# Refining a Nanobody Against a LysR Family Transcriptional Regulator

The target is a LysR family transcriptional regulator from Bacillales; the sequence shown may be a single domain of it.

Target sequence: MEIKWLKTFIIAASYENFRQASEDLFLTQPAVSKHIQRLQQELGAELFKKKGKHIALTEAGRFFLPHAQKMVRAYEEGVGNFKLWKQGYNRKLTISES

Starting nanobody, numbered sequentially along the chain: QVQLQESGGGLVQAGGSLRLSCAASGSIFKELNIGWYRQAPGKLRELVAAIDTDDDAMYADSVKGRFTISRDNAKNTVYLQMNSLKAEDTAVYYCNARLVVSVRLARYWGQGTQVTVSS

Folding the sequences together gives this model.
């Protein structure tokens, strides 16, 4: 599972329109569809359904959306906290060498 | 924060070529989708080309076949190769980055670089 697939899903869900999501993300529409398809394959469920000219979340999509948001936030916090820890660790090494 | 710095603009004869560069600061370059907009005097800013983190590119119809966007992750830089330039390509070209932060889309702009195509 890739964080970029989750990010694409979150943005696509907010617009309910793959064309608008692709334009704002700087992705082609096939790339948006590919990210969503790979995410759906991983979960074993469809997250969107066709609704006229637009798309809408399925029941599975509505259920998963808050979980996708949590996963993205946890990823960002983990990476960010690790960078801060690494900065402090590198400062300790520099001070001890002097 | 992401800072974007464009370079490579200038004056060129019609039919000529230029290569624009967009250098991104910060450690998150490989998470950015990056595009080029242009704005001619008195016109609306328009998307010219964009490239995602998988190197999939998109182009405005007016530049397809003449412009190529590419990404060099080692240099944290996106390039726009502009060939067969026309007078109507004259504009300020802006680099723009898109990043999903938590649940929203963040946008970052460079300062712009002037491209002038003389006939």
């Amino acid at each position: 599972m890739e964080i970029k697939w989750l990010k694409t899903f979150i943005i696509a869900a907010s617009y309910e329109n793959f064309r608008q999501a692709s334009e704002d993300l700087f992705l082609t529409q096939p790339a948006v569809s590919k990210h969503i398809q790979r995410l759906q394959q991983e979960l074993g469920a469809e997250l969107f359904k066709k609704k006229g000219k637009h798309i809408a979340l399925t029941e599975a999509g509505r259920f998963f959306l808050p979980h996708a948001q949590k996963m993205v936030r946890a990823y960002e916090e983990g990476v960010g906290n690790f960078k801060l820890w690494k900065q402090g660790y590198n400062r300790k090494l520099t001070i001890s060498e002097s | 924060q992401v800072q974007l710095q464009e370079s490579g603009g200038g004056l060129v004869q019609a039919g000529g070529s230029l290569r624009l560069s967009c250098a991104a600061s910060g450690s998150i370059f490989k998470e950015l989708n990056i595009g080029w907009y242009r704005q001619a005097p008195g016109k609306l800013r328009e998307l010219v080309a964009a490239i995602d983190t998988d190197d999939d590119a998109m182009y405005a119809d007016s530049v397809k076949g003449r412009f190529t966007i590419s990404r060099d992750n080692a240099k944290n830089t996106v390039y726009l190769q502009m060939n067969s330039l026309k007078a109507e390509d004259t504009a300020v070209y802006y680099c723009n980055a898109r990043l999903v932060v938590s649940v929203r889309l963040a946008r970052y702009w460079g300062q712009g670089t002037q491209v002038t195509v003389s006939s």

The structures here are computed, and so is every effect on binding, judged from how a structure prediction model rates the interface; nothing has been measured.

## 1. V101I and V103A

When V101I and V103A are modeled together, the complex with the target is predicted to be stabilized, a plain improvement over the starting design. Both residues sit in CDR3, the third of the nanobody's three binding loops. Val101 makes only slight contact with the target's Glu76, and Ile101 does the same. Val103 rests against the target's Gln69; the smaller Ala103 touches Gln69 lightly and also reaches Ile10 and Ile11. Elsewhere, the side chain of the binder's Ser102 loses its hydrogen bond to Glu76. A smaller residue at 103 may let the loop sit nearer the target's two isoleucines, but the edits come as a pair and their shares cannot be separated. Both are carried forward, and this design becomes the current lead.

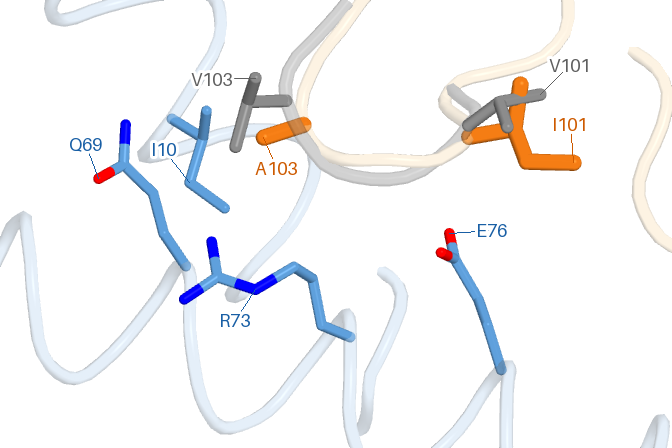
V101I and V103A in the binder, with the old side chains gray, the new ones orange, and the target's Ile10, Gln69, Arg73 and Glu76 blue. The close-ups each come from a single predicted structure, whose polar contacts are dashed; some don't hold up in repeat predictions, and the text doesn't count them.

## 2. V100E

According to the structural model, V100E greatly decreases predicted binding to the target. In the current lead, Val100 of CDR3 does two jobs: its backbone hydrogen-bonds to the target's Lys7, and its side chain lies against Lys7 and Ile11. With Glu100, the model no longer places the binder with confidence, so no new contacts can be read. Glutamate might seem a natural partner for the positive Lys7, but its charge is poorly suited to a spot beside the greasy Ile11, which is a likely reason for the loss. The current lead keeps Val100.

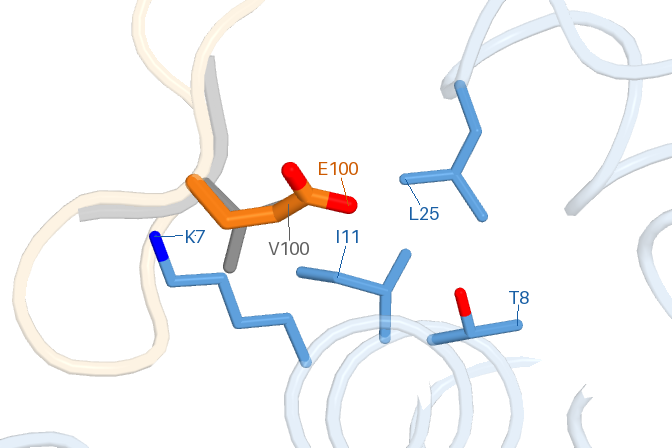
V100E in the binder, with the target's Lys7, Thr8, Ile11 and Leu25.

## 3. A50I

The model says A50I severely weakens the predicted interface with the target. Ala50 belongs to CDR2, the second binding loop, and its small methyl side chain sits against the target's Phe26. Isoleucine is also hydrophobic, so polarity is not the issue; size is the obvious difference. With Ile50 the model finds no placement it trusts, which suggests that there is little room for a bulkier side chain next to Phe26. The edit is dropped and Ala50 stays.

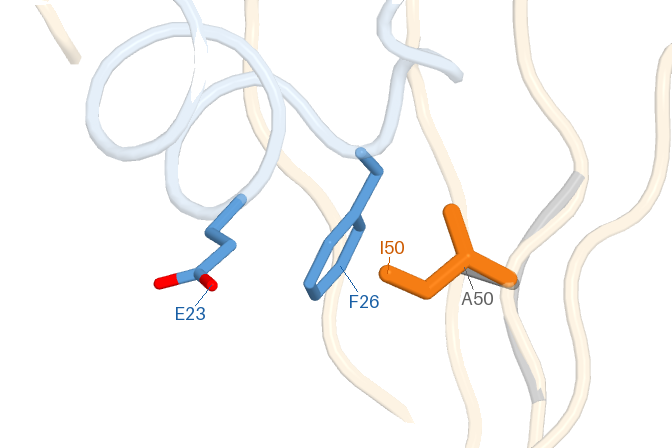
A50I in the binder, with the variant laid onto the earlier design's pose, beside the target's Glu23 and Phe26.

## 4. D54N

For D54N and predicted binding to the target, the direction is steeply downward. Asp54, in CDR2, forms a salt bridge with the target's Lys4 in the current lead. Asparagine has nearly the same size and shape as aspartate but carries no charge, so the edit comes close to testing the charge alone. Asn54 leaves the model without a dependable pose. The likely reason is that a neutral side chain cannot replace the ionic attraction to Lys4. Asp54 is retained.

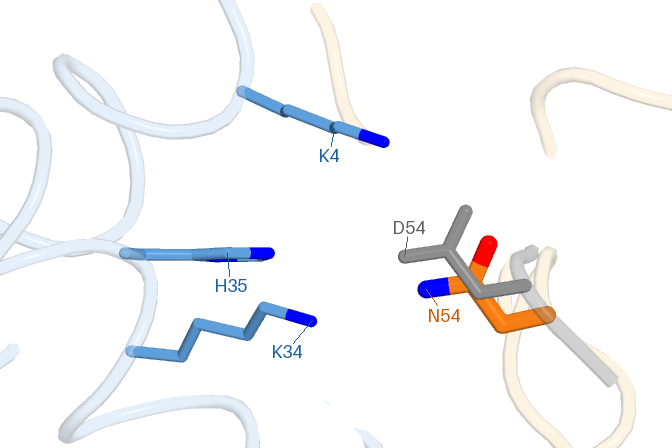
D54N in the binder, with the target's Lys4, Lys34 and His35.

## 5. M58S

With M58S, binding is predicted to come out far weaker than for the current lead. Met58 lies in CDR2, and its long, flexible side chain covers three neighboring residues in a target loop: Phe26, Leu27 and Thr28. Serine is short and polar. Once it is in place, the model cannot settle the complex with any certainty. Ser58 probably offers too little hydrophobic surface to cover Phe26 and Leu27 as methionine does. The lead is unchanged.

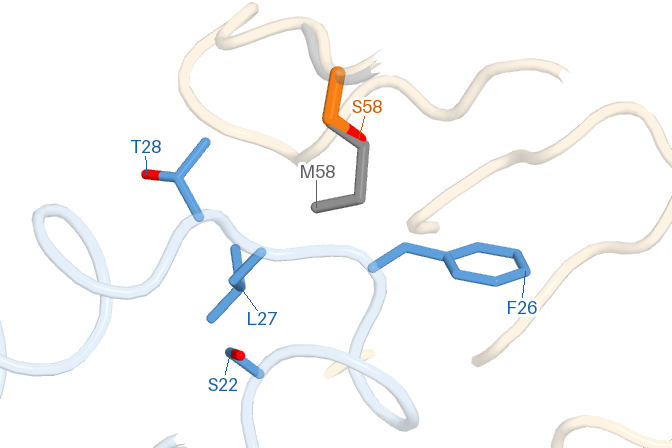
M58S in the binder, with the variant laid onto the earlier design's pose, beside the target's Ser22, Phe26, Leu27 and Thr28.

## 6. N33L and A57L

If the binder takes on N33L and A57L, its engagement with the target is predicted to be badly impaired. Asn33, in CDR1, uses its side chain to hydrogen-bond to the backbone of the target's Leu25 and also lies against Phe26. Ala57, in CDR2, only grazes Thr28. With both leucines present, the predicted complex loses its definition. Leucine's side chain cannot hydrogen-bond, so the lost link to Leu25 may well contribute, but the added bulk at position 57 could matter too. This pair cannot tell the two apart, and neither edit is kept.

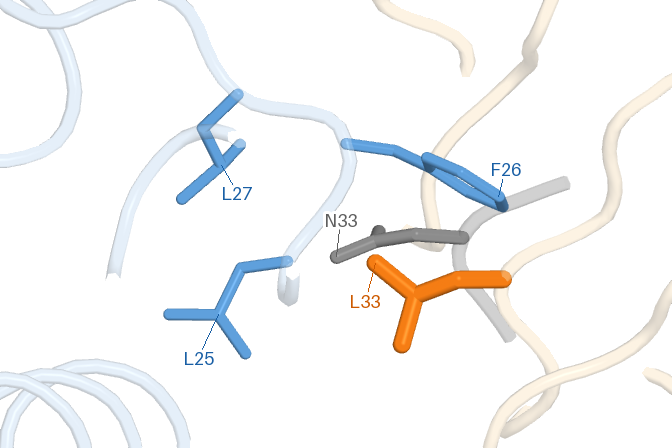
N33L in the binder, with the target's Leu25, Phe26 and Leu27.

## 7. D52L

When D52L is modeled, the complex with the target is predicted to be strongly destabilized. Asp52 is a CDR2 residue whose recorded contact is with the target's Leu27. On that evidence alone, leucine looks reasonable, since it would set one hydrophobic side chain against another. Yet the model gives no reliable pose for Leu52. The listed contacts do not explain this: Asp52 shows no salt bridge or hydrogen bond to the target that the edit would break. The current lead keeps its aspartate.

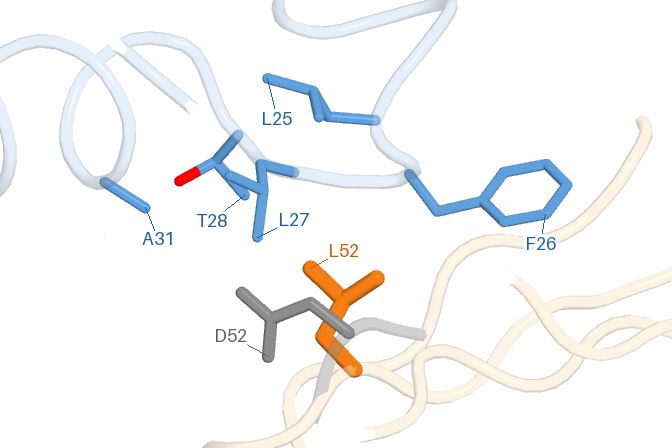
D52L in the binder, with the target's Leu25, Phe26, Leu27, Thr28 and Ala31.

## 8. R98G and R107I

According to the structural model, R98G and R107I together sharply decrease predicted binding to the target. Both arginines are in CDR3, and both reach the target's Asp24. Arg98 hydrogen-bonds through its side chain to the backbone of Asp24 and lies against Phe26, while Arg107 forms a salt bridge with Asp24. Glycine has no side chain to offer, and isoleucine has no charge. The model loses confidence in the pose, plausibly because Asp24 is left without its positive partners. How much each edit costs is unknown. Both arginines remain in the lead.

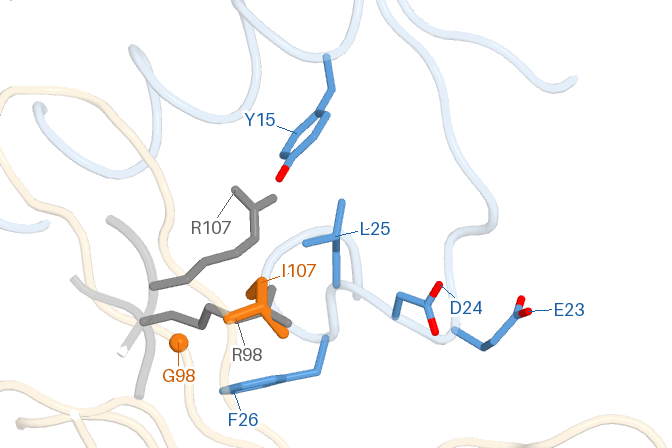
R98G and R107I in the binder, with the target's Tyr15, Glu23, Asp24, Leu25 and Phe26.

## 9. I34M and A57T

The model says I34M and A57T together greatly weaken the predicted interface with the target. Ile34 in CDR1 makes a marginal contact with the target's Phe26, and Ala57 in CDR2 a similar one with Thr28. In the variant, Met34 and Thr57 touch those same residues just as lightly, and the model still offers a pose that can be read. The contacts therefore give no account of so large a drop, nor can it be assigned to one edit. The lead stands as it was.

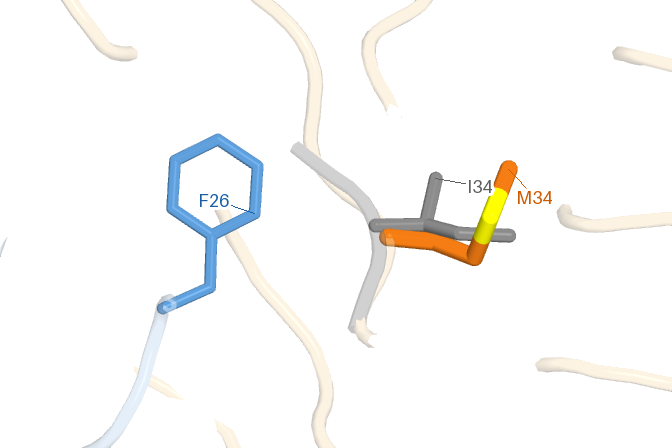
I34M in the binder, with the target's Phe26.

## 10. V100D

For V100D and predicted binding to the target, the direction is steeply downward. Val100 in the current lead still pairs its backbone with the target's Lys7 and rests its side chain on Lys7 and Ile11. Aspartate is close to valine in size but negatively charged, and with it the model has no pose it can stand behind. Together with the result for V100E, this suggests that an acidic side chain is unwelcome beside Ile11 whether it is short or long, despite the nearby lysine. Val100 stays.

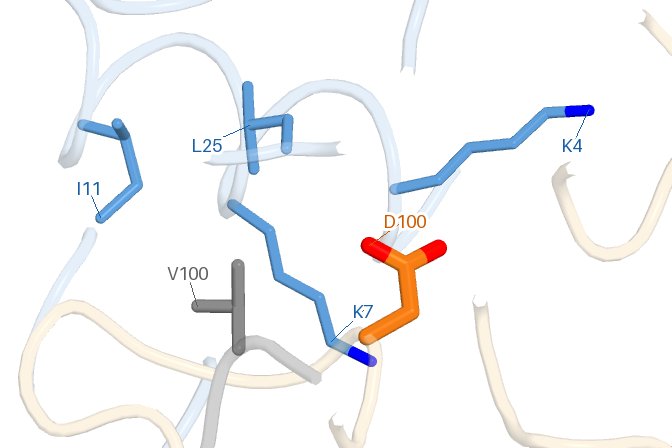
V100D in the binder, with the target's Lys4, Lys7, Ile11 and Leu25.

## 11. L105V

With L105V, binding is predicted to come out stronger than for the current lead, by a plain margin. Leu105, in CDR3, lies against the target's Asp24. The slightly smaller Val105 keeps that contact and adds one with Ile11. Other binder residues shift as well: Arg98 gains a salt bridge with Asp24, the Ser102 side chain hydrogen-bonds to Glu76, and Asn33 gives up its contact with Phe26. A more compact side chain at 105 may allow a closer fit around Asp24 and Ile11. The edit is carried forward, and the variant is the new current lead.

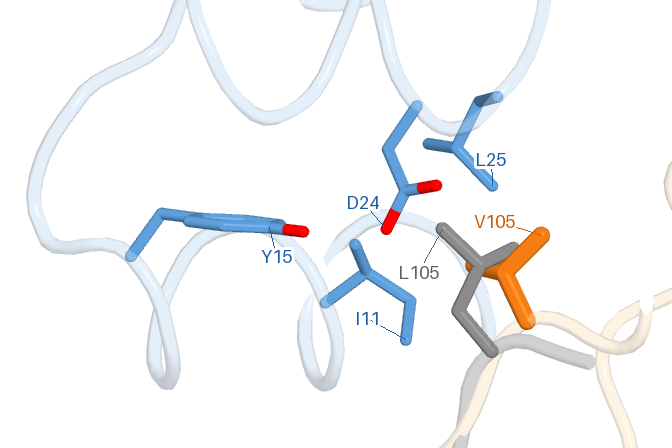
L105V in the binder, with the target's Ile11, Tyr15, Asp24 and Leu25.

## 12. S27T

If the binder takes on S27T, its engagement with the target is predicted to be preserved, about level with the current lead. Ser27 sits in CDR1 and hydrogen-bonds to the target's Lys83. Thr27 makes the same bond, as might be expected, since both side chains carry a hydroxyl group and threonine adds only a methyl. The binder's Glu31 also comes to rest against Tyr75, with no clear predicted benefit. With nothing gained overall, the lead keeps Ser27.

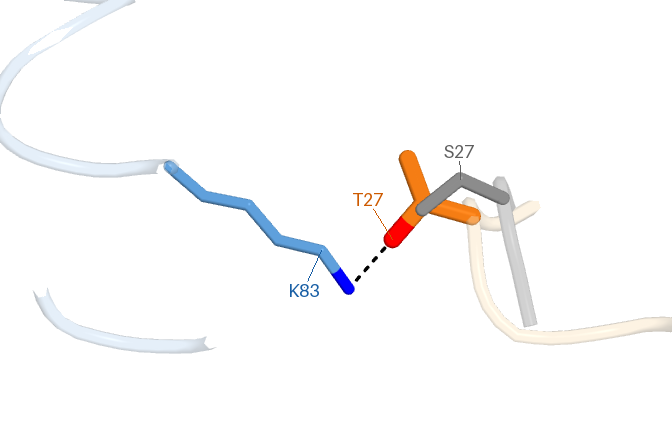
S27T in the binder, with the target's Lys83.

## 13. D52E and R98K

When D52E and R98K are modeled together, the complex with the target is predicted to be strongly destabilized. Each edit preserves charge. Asp52 touches Leu27, while Arg98 now does a great deal: its side chain hydrogen-bonds to the backbone of Glu23 and Asp24, forms a salt bridge with Asp24, and lies against Leu25 and Phe26. The variant has no pose the model trusts. Lysine has fewer hydrogen-bonding groups than arginine and may not hold so many contacts, but the longer Glu52 could be equally to blame. Neither edit is adopted.

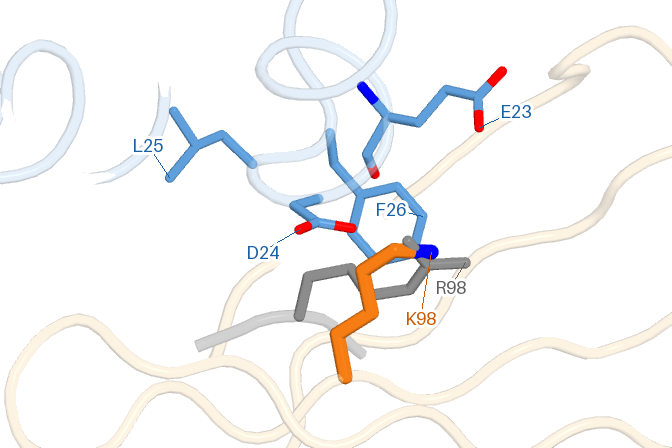
R98K in the binder, with the target's Glu23, Asp24, Leu25 and Phe26.

## 14. G35K

According to the structural model, G35K greatly decreases predicted binding to the target. Gly35, in CDR1, has no side chain and only brushes the target's Phe26. Lysine brings a long chain with a positive charge at its end, and the model can no longer place the complex convincingly. Bulk and charge arriving beside an aromatic residue, where there had been almost nothing, is the probable cause. The current lead keeps its glycine.

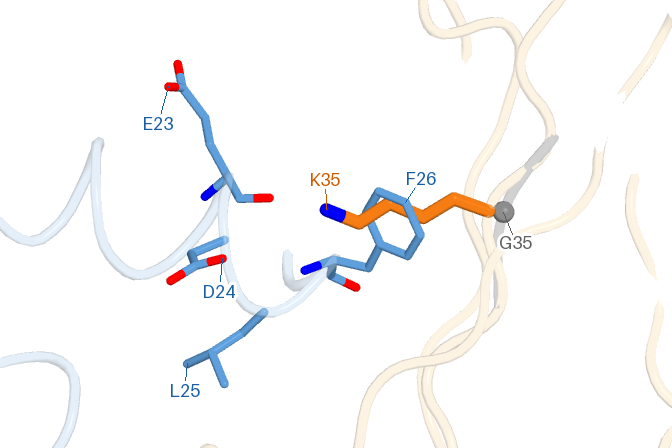
G35K in the binder, with the variant laid onto the earlier design's pose, beside the target's Glu23, Asp24, Leu25 and Phe26.

## 15. S102N

The model says S102N strengthens the predicted interface with the target, a plain gain. In the current lead, Ser102 of CDR3 hydrogen-bonds to Glu76 twice over, through its backbone and through its side chain. Asn102 keeps the backbone bond but not the side-chain one. By a simple count of contacts the variant should be no better, so the listed interactions do not explain the improvement. The edit is carried forward, and the variant becomes the current lead.

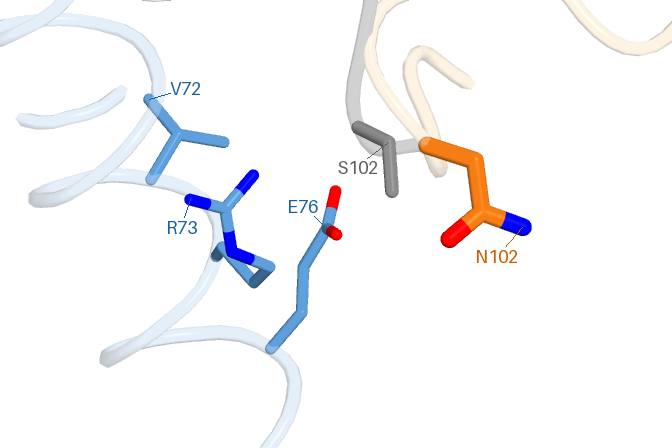
S102N in the binder, with the target's Val72, Arg73 and Glu76.

## 16. R98H

For R98H and predicted binding to the target, the direction is downward, though less steeply than in the variants that lose their pose. His98 keeps a side-chain hydrogen bond to the backbone of Asp24 and its contact with Phe26. It gives up the salt bridge with Asp24, the bond to the backbone of Glu23 and the contact with Leu25, while the binder's Asn33 regains Phe26. Histidine is shorter than arginine and less reliably charged, which fits a partial loss. Arg98 stays in the lead.

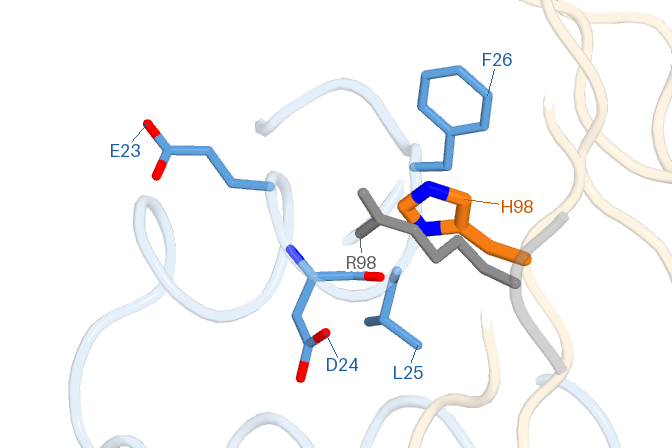
R98H in the binder, with the target's Glu23, Asp24, Leu25 and Phe26.

## The best design and what the target wants

The best design overall is the variant from trial 15, which carries V101I, S102N, V103A and L105V. It is predicted to bind far better than the starting nanobody, and its modeled pose is confident.

Final sequence: QVQLQESGGGLVQAGGSLRLSCAASGSIFKELNIGWYRQAPGKLRELVAAIDTDDDAMYADSVKGRFTISRDNAKNTVYLQMNSLKAEDTAVYYCNARLVINARVARYWGQGTQVTVSS

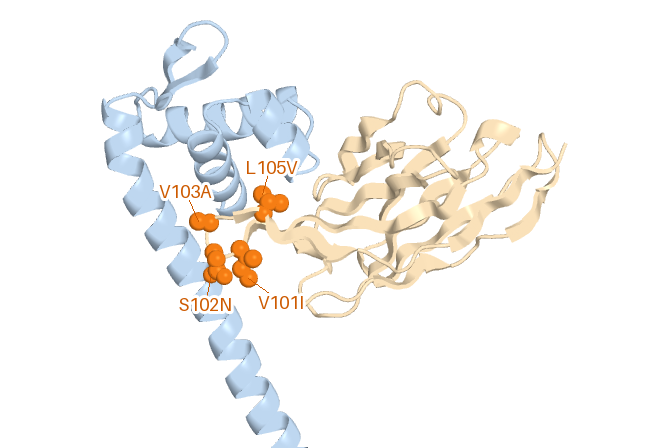
The whole final complex, with the target pale blue, the binder pale orange, and the side chains that differ from the start shown as orange spheres.

The predictions favor a binder that closes around the target's Phe26 and Leu27 while matching the charges on either side. Facing Phe26, they favor a small residue at 50 and none of lysine's bulk at 35, with a long hydrophobic side chain at 58 spreading over Phe26, Leu27 and Thr28. Position 100 calls for an uncharged, hydrophobic residue against Ile11; both acids tried there fail.

Charge matters at the edges. An acid at 54 suits Lys4, and its neutral look-alike does not serve. Arginine at 98 suits Asp24 and the backbone around it: histidine alone is worse, while glycine and lysine fail only in company with other edits. Arginine at 107 probably helps in the same way, though it was never tested alone. Aspartate at 52 is best left in place, for reasons the contacts do not show.

In CDR3, the predictions favor valine over leucine at 105 and asparagine over serine at 102, with isoleucine at 101 and alanine at 103 supported only as a pair. Position 27 accepts either serine or threonine. Asn33, Ile34 and Ala57 were changed only in losing pairs, so caution there is sensible but not proven necessary. Above all, the predictions warn against adding bulk beside Phe26, placing acids beside Ile11, and removing the charges that face Lys4 and Asp24.